# Designing a Minibinder against a CHAT Domain-Containing Protein

The target is a CHAT domain-containing protein from Polyangium.

Target sequence: MTLPVDPGPRAARRVLSIDSAYDEDTVEIQRMRDSLYAGLGGHVVRLGRTLTERGTVLEVLRNADAEGRPFSTILVTSHGEPSRVLDTNSPDGLLLAADFPEDELRVWAQGRAIHFMCCDTGAGPLLTRLSGLGARLVVGFEGKPRWHSAEGRQRWREFDAESVGVVIDAPSPEAVSELRARWLGLLEAWLPTAAPGYAEDLREMRQTLRTMVIL

Starting binder sequence: MTMTIRVGRVDNGDNGTEYILVEIEFGDPDEPGAVLIIYLAPDATEDDLRFYFGLIMLIYNYLLRLRRRRRR

A model of the two together, with the target as the first chain:
Amino acid sequence: MTLPVDPGPRAARRVLSIDSAYDEDTVEIQRMRDSLYAGLGGHVVRLGRTLTERGTVLEVLRNADAEGRPFSTILVTSHGEPSRVLDTNSPDGLLLAADFPEDELRVWAQGRAIHFMCCDTGAGPLLTRLSGLGARLVVGFEGKPRWHSAEGRQRWREFDAESVGVVIDAPSPEAVSELRARWLGLLEAWLPTAAPGYAEDLREMRQTLRTMVIL
Amino acid sequence: MTMTIRVGRVDNGDNGTEYILVEIEFGDPDEPGAVLIIYLAPDATEDDLRFYFGLIMLIYNYLLRLRRRRRR
């Protein structure tokens, strides 16, 4: 029987952030998160530039496990495809994929919460497979978290910060589902008075949250 | 390969918590290739610090192995 990882006090939590920032879109997501990391509680390790490479990430995770100081949470920002997380530093351009060896996927999954801020990755079997290999919580998107207006960007920034906070502090499908429900209500409340560009962002965000993967 | 270490402070205005930021760049002077950033909580212990310095050295040695393979 595998016991779930106790979230513990904030100061005891250890977060690994994999910041695949190789184009303007992924760099923008990285910037949205800068103030967030200082407020997460516990310790945050960010892997940037070439450290997002598949082998490097595995070495970091395995070493932390071997030292008895596992990361309780992995945050991933990058582009995605169904069943794949992309990264230009990694062999074949792939940081993570559903068809990777099971023992490798288990290193990512076992006992931890994983939050994917990546397009499309929830549209295939990757997140389900990580859940089945022992992840305590897997959160991601079938759709695309994106925006075209300043207001839409701010709403995504707020949602991202809240969802990351929940994944770190209260890593349960119920807590994330409650957050999602509250945000769907907020989106409905904002839509009637939103200017056209902002309204389009709210409708897209609503659809993306409706199909959010929470395992 | 060089390792540049910068240490600073980051203040979270929402709850007033101050964190120590450690930024490590690995690479050659003309092509910095890798960035590790560690946010240390205010209650980090000496054992926590040993772990993070060990992590820095793990990454440094891993990058040296990759650099040697590329040169072959």

Every structure described here, and every rise, fall or standstill in binding, is a computational estimate and not a measurement.

## Strand 3, strand 2 and helix 1

The first variant joined two edits, I38Y + D48Y. In the starting design, the binder's I38, on strand 3, packed against the target's V45. The binder's D48, on helix 1, formed salt bridges with the target's R14 and R69 and also rested against H43. For I38Y + D48Y, binding to the target was predicted to be far lower, so the starting design remained the incumbent. Y38 made only slight contact with V44 and V45, while Y48 turned to A11, packing there and hydrogen-bonding to its backbone. Tyrosine has no negative charge to offer two arginines, which probably hurt. Yet the binder's neighboring D47 picked up both salt bridges, so lost charge may not be the whole story, and the pair doesn't show how much each edit cost.

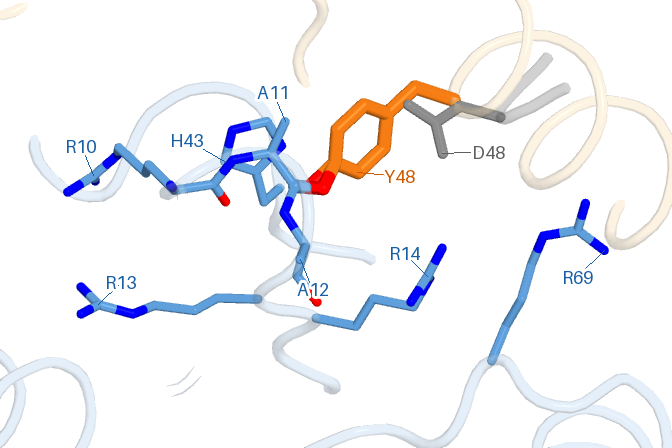
Close-up of D48Y, with the old side chain in gray, the new one in orange and the target's R10, A11, A12, R13, R14, H43 and R69 in blue. Here and below, any dashes link polar atoms that lie close in one sampled model; the text counts only contacts that most of the models share.

The next variant, A41S, changed the loop that follows strand 3. The binder's A41 lay near the target's G42 and H43 without settling firmly on either. Binding with A41S was expected to hold, and the incumbent stayed. S41 made the same light contacts as before. Serine is only slightly larger than alanine, so it probably added too little surface to matter, and its hydroxyl found no steady partner on the target.

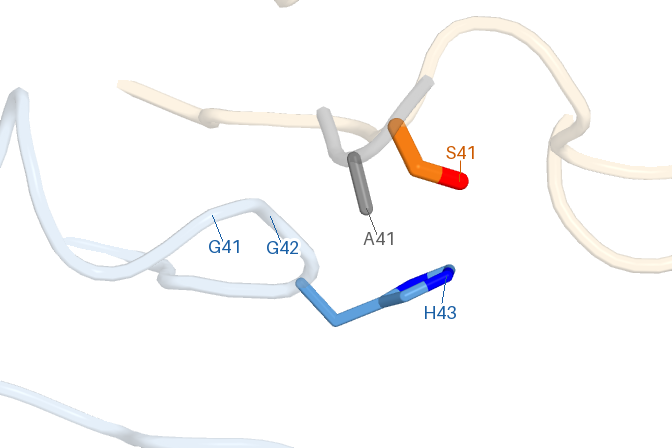
Close-up of A41S beside the target's G41, G42 and H43.

The third variant was Y19L + Y62H. The binder's Y19, on strand 2, packed on the target's A38 and G41, and its side chain hydrogen-bonded to the backbone of G41. The binder's Y62, toward the end of helix 1, hydrogen-bonded to E53 and packed on G55, T56 and E59. By prediction, Y19L + Y62H appeared to improve binding to the target, and this variant became the incumbent. L19 kept its packing on A38 and moved from G41 to G42. H62 gave up E53 and G55 but hydrogen-bonded to T56 and E59 while still packing on both. A smaller polar ring may suit that mixed patch of threonine and glutamate, though the two edits were never separated and the credit has to be shared.

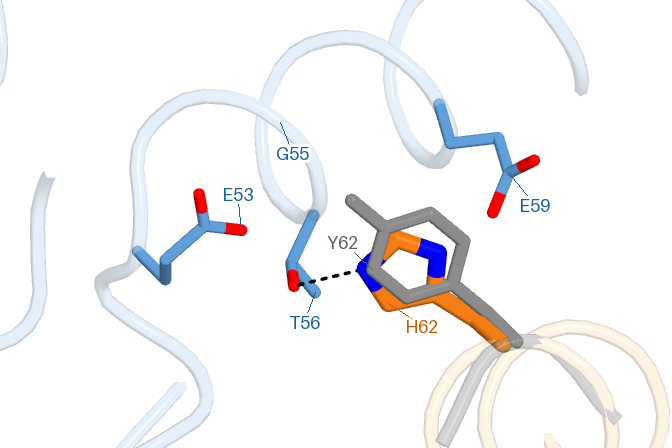
Close-up of Y62H beside the target's E53, G55, T56 and E59.

## The end of strand 3 and the far end of helix 1

L40D came next. The binder's L40, near the end of strand 3, only grazed the target's G42 and H43. Honestly, the L40D mutant looked like a step backward in predicted binding, and the incumbent was kept. D40 itself still touched G42 lightly. The larger changes were further back along the strand: the binder's A34 took over the backbone pairing with G48 that V35 had held, L36 paired with R46, and the packing of A34 on L51 and of V35 on R49 disappeared. This disturbed pairing may account for the drop, but the contacts don't say why an edit at position 40 would cause it.

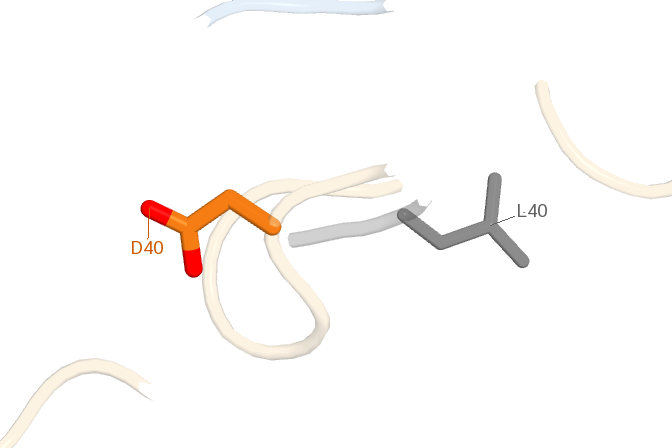
Close-up of L40D, with the old binder laid onto the new pose and no target residue close enough to be drawn.

R65F moved to the far end of helix 1, where the binder's R65 formed a salt bridge with the target's E59. For R65F, binding to the target was predicted to be steady, so the incumbent stood. F65 found no lasting contact, and the binder's L58 lost its packing on V60. A phenylalanine cannot replace a charge, so the salt bridge was truly gone. Its loss without a penalty suggests that it contributed little to the predicted binding.

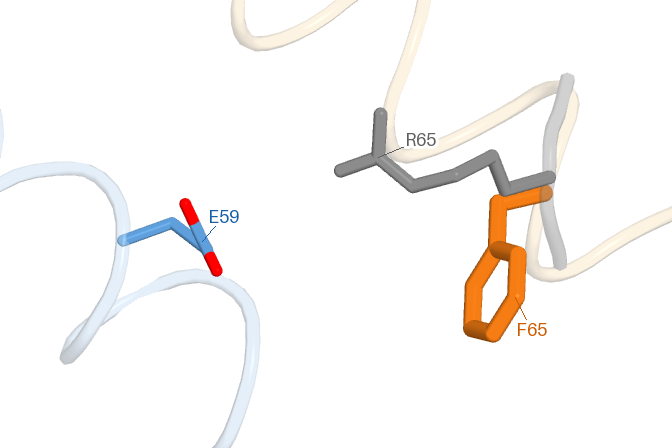
Close-up of R65F beside the target's E59.

L63E tested a neighboring position on the same helix. The binder's L63 packed on the target's L51. Binding with L63E was expected to hold, leaving the incumbent in place. E63 exchanged that greasy contact for a hydrogen bond to T50, and L58 again lost its packing on V60. The new polar contact may have offset the lost hydrophobic one.

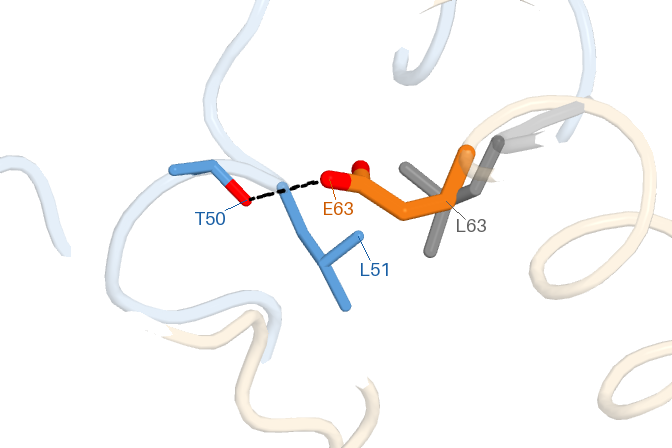
Close-up of L63E beside the target's T50 and L51.

## Position 39 and the strand 3 loop

Y39W + A44P paired a strand edit with a loop edit. The binder's Y39, on strand 3, packed on the target's Y37, A38, V44 and R46, hydrogen-bonded to R46, and paired through its backbone with H43 and V44. The binder's A44, in the following loop, just reached H43. By prediction, Y39W + A44P appeared to have no effect on binding to the target, and the incumbent was unchanged. W39 kept the backbone pairing and most of the packing but lost A38 and the hydrogen bond to R46. P44 had no steady contact, and the binder's D48 no longer packed on H43. Tryptophan is also large and aromatic, which may be why it could stand in for tyrosine.

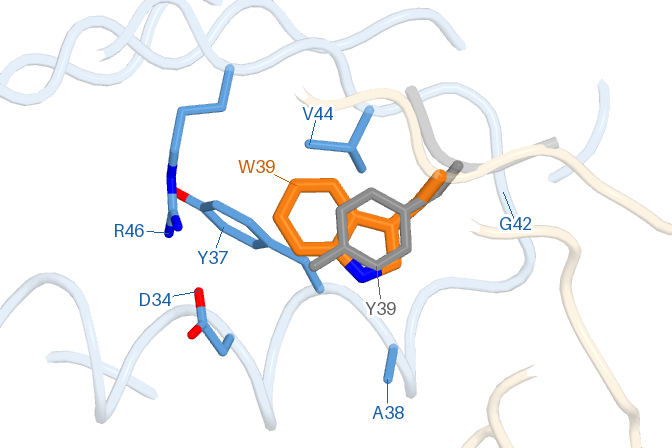
Close-up of Y39W beside the target's D34, Y37, A38, G42, V44 and R46.

Y39R put a very different side chain at the same position, in place of the tyrosine contacts just described. Honestly, the Y39R mutant looked like a wash in predicted binding, and the incumbent stayed. R39 hydrogen-bonded to the backbone of Y37, L40 and G42, still packed on V44, and kept its backbone pairing with V44 though not with H43. Elsewhere, L19 lost A38 and L58 lost V60. Arginine's long polar side chain probably made up in hydrogen bonds what it lost in packing.

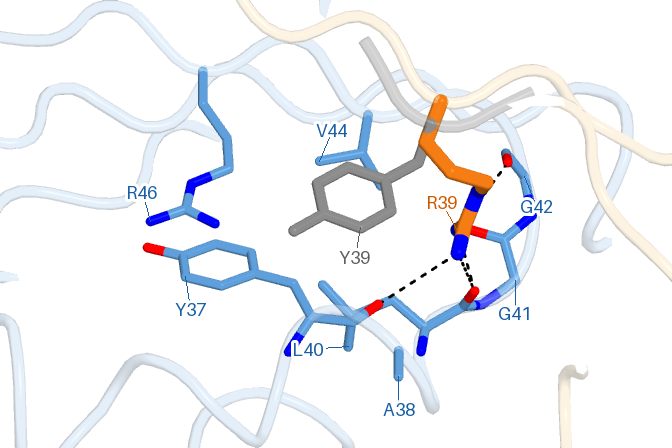
Close-up of Y39R beside the target's Y37, A38, L40, G41, G42, V44 and R46.

## The hydrophobic core and its surroundings

I38V + L55V trimmed two hydrophobic residues. In the incumbent, the binder's I38 touched V44 and V45 lightly, while its L55, on helix 1, packed on V45 and V60. For I38V + L55V, binding to the target was predicted to be lower, and the incumbent was retained. V38 actually packed on V45, but V55 lost both valines and was left with a slight contact to N63. Valine is shorter than leucine, so position 55 probably no longer filled its space. That makes L55V the likelier culprit, though the pair doesn't prove it.

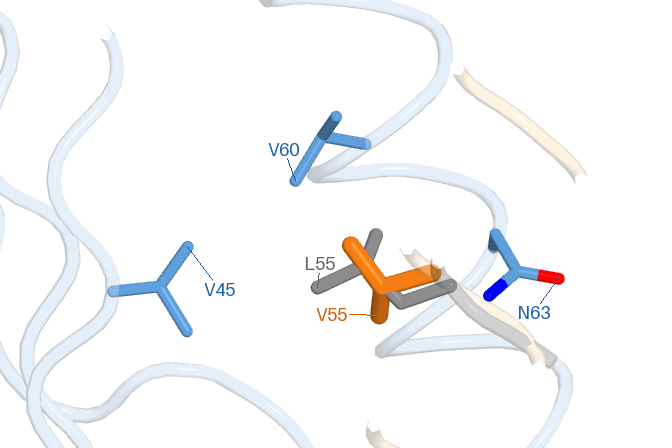
Close-up of L55V beside the target's V45, V60 and N63.

A44G returned to the loop, where the binder's A44 just reached the target's H43. Binding with A44G was expected to hold, so the incumbent did not change. G44 made no steady contact. Glycine has no side chain to offer, but alanine had contributed very little here to begin with.

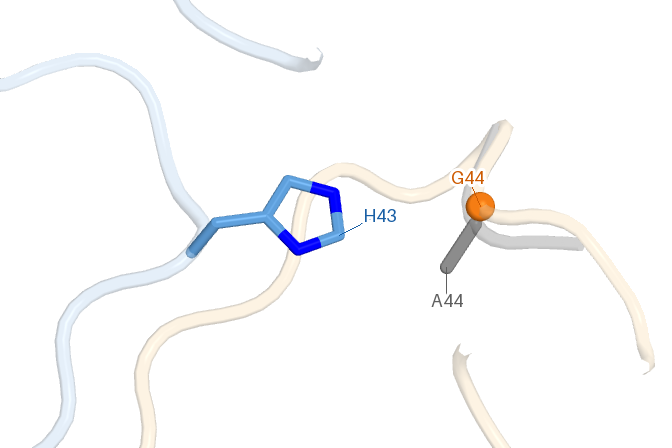
Close-up of A44G beside the target's H43.

L63I revisited the helix position whose leucine packed on the target's L51. By prediction, L63I appeared to have no effect on binding to the target, and the incumbent remained. I63 packed on L51 just as before, as might be expected from a side chain of the same size and greasiness.

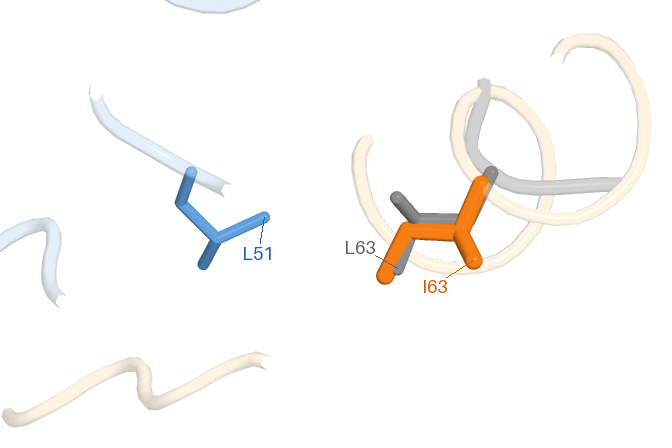
Close-up of L63I beside the target's L51.

P32H + F51L followed. The binder's P32, in the loop before strand 3, had no steady target contact. Its F51, on helix 1, packed on R14, A64, E67 and R69. Honestly, the P32H + F51L mutant looked like a step backward in predicted binding, and the incumbent held its place. H32 brushed T50. L51 kept A64 and E67 but lost both arginines, even as the binder's D47 gained a salt bridge with R69. Leucine lacks the broad aromatic face that can lie against arginine, a plausible reason for the drop, although P32H may have contributed.

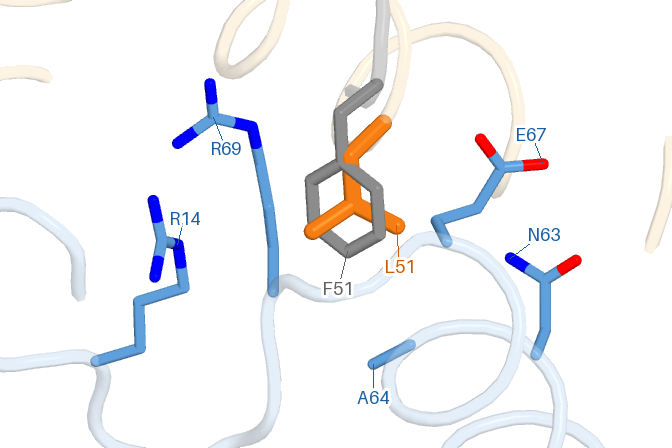
Close-up of F51L beside the target's R14, N63, A64, E67 and R69.

## The loop at 41, strand 2 and the start of strand 3

A41P returned to the loop position where the binder's alanine lightly touched G41, G42 and H43. For A41P, binding to the target was predicted to be higher, and this variant became the new incumbent. P41 packed properly on G42 and H43, while L58 lost its packing on V60. Proline offers more nonpolar surface than alanine or serine, which probably helped. As a lone edit, it can take the credit.

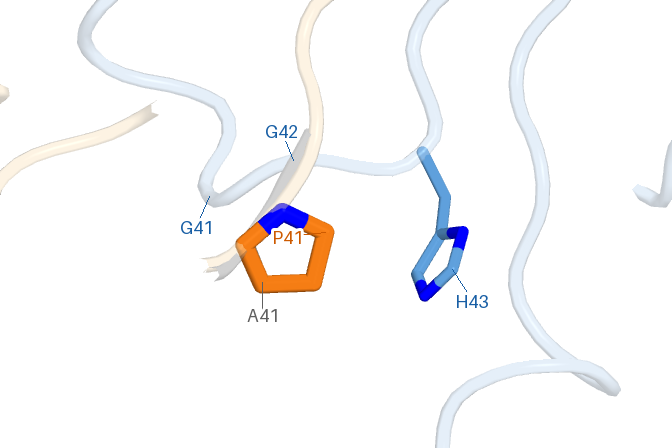
Close-up of A41P beside the target's G41, G42 and H43.

F26Y altered strand 2, where the binder's F26 lightly touched the target's L51. Binding with F26Y was expected to hold, and the incumbent stayed. Y26 packed more firmly on L51, but V35 lost its packing on G48. The gain and the loss may simply have balanced.

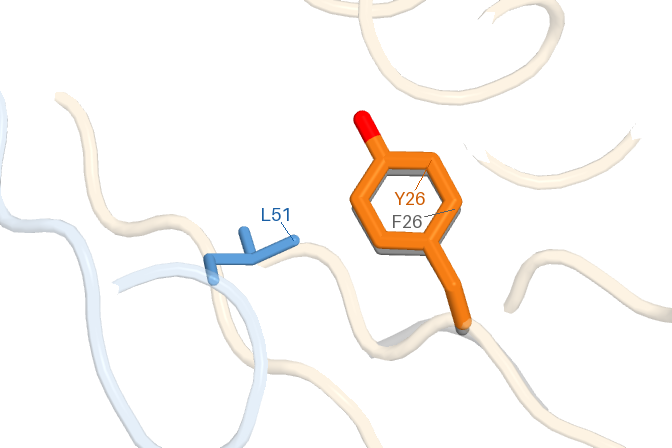
Close-up of F26Y beside the target's L51.

A34G + F51Y combined strand 3 with helix 1. The binder's A34 packed on L51, and its F51 packed on R14, A64, E67 and R69. By prediction, A34G + F51Y appeared to have no effect on binding to the target, so the incumbent remained. G34 replaced its packing with a backbone hydrogen bond to T50. Y51 lost R14 but kept the rest, presumably because tyrosine retains the aromatic ring. Elsewhere, E25 gained a salt bridge with R49, while I38 and Y52 lost their packing on V45.

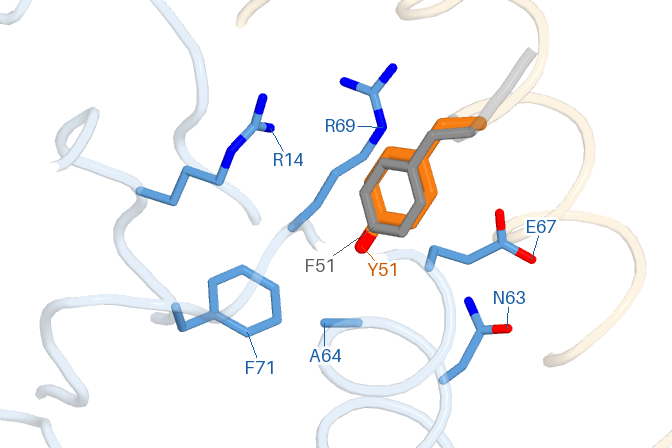
Close-up of F51Y, from the variant with A34G, beside the target's R14, N63, A64, E67, R69 and F71.

The last variant, G33K + F51Y, kept the tyrosine and changed the loop residue just before strand 3. The binder's G33 paired through its backbone with the target's T50, and F51 packed as before. Honestly, the G33K + F51Y mutant looked like a step backward in predicted binding, and the incumbent was kept. K33 preserved the backbone pairing, and Y51 again lost only R14. But L19 lost G42, I38 lost V45, and Y39 lost its pairing with H43. Since F51Y had been tolerated beside A34G, suspicion falls on the bulky, charged lysine, without proof.

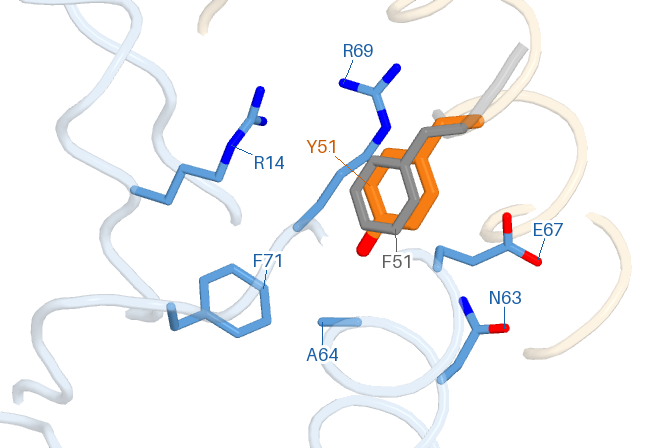
Close-up of F51Y, from the variant with G33K, beside the target's R14, N63, A64, E67, R69 and F71.

## The final design

The overall best was the A41P variant, which carries Y19L + Y62H + A41P relative to the start. Its binding was predicted to be far stronger than the starting design's.

Final binder sequence: MTMTIRVGRVDNGDNGTELILVEIEFGDPDEPGAVLIIYLPPDATEDDLRFYFGLIMLIYNHLLRLRRRRRR

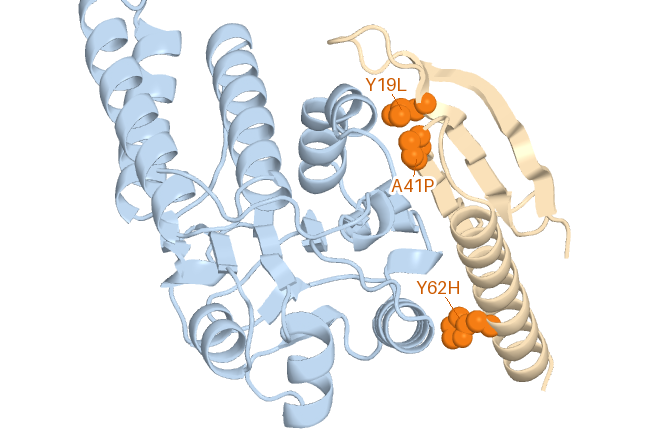
The whole final complex, with the target in pale blue, the binder in pale orange and the side chains that differ from the start as orange spheres.

## What this target wants from a binder

The predictions favor a strand that pairs with the target's H43 to G48 stretch, backed by a helix that covers its hydrophobic and charged patches. On the strand, position 39 accepted tyrosine, arginine or, alongside A44P, tryptophan, so backbone pairing with V44 seems to matter more than one exact side chain. Aspartate at position 40 is best avoided.

On the helix, the predictions favor an acid at 48 facing R14 and R69, a leucine at 55 against V45 and V60, and an aromatic residue at 51 beside R69. Each of these rests on paired edits, so each remains provisional. Position 63 tolerated leucine, isoleucine and glutamate, and the salt bridge from R65 appeared dispensable.

Near G42 and H43, the clearest single lesson is compact nonpolar surface: proline at 41 helped where serine did not. Leucine at 19 and histidine at 62 were favored together, with their separate shares unknown. Lysine at 33 is a doubtful choice.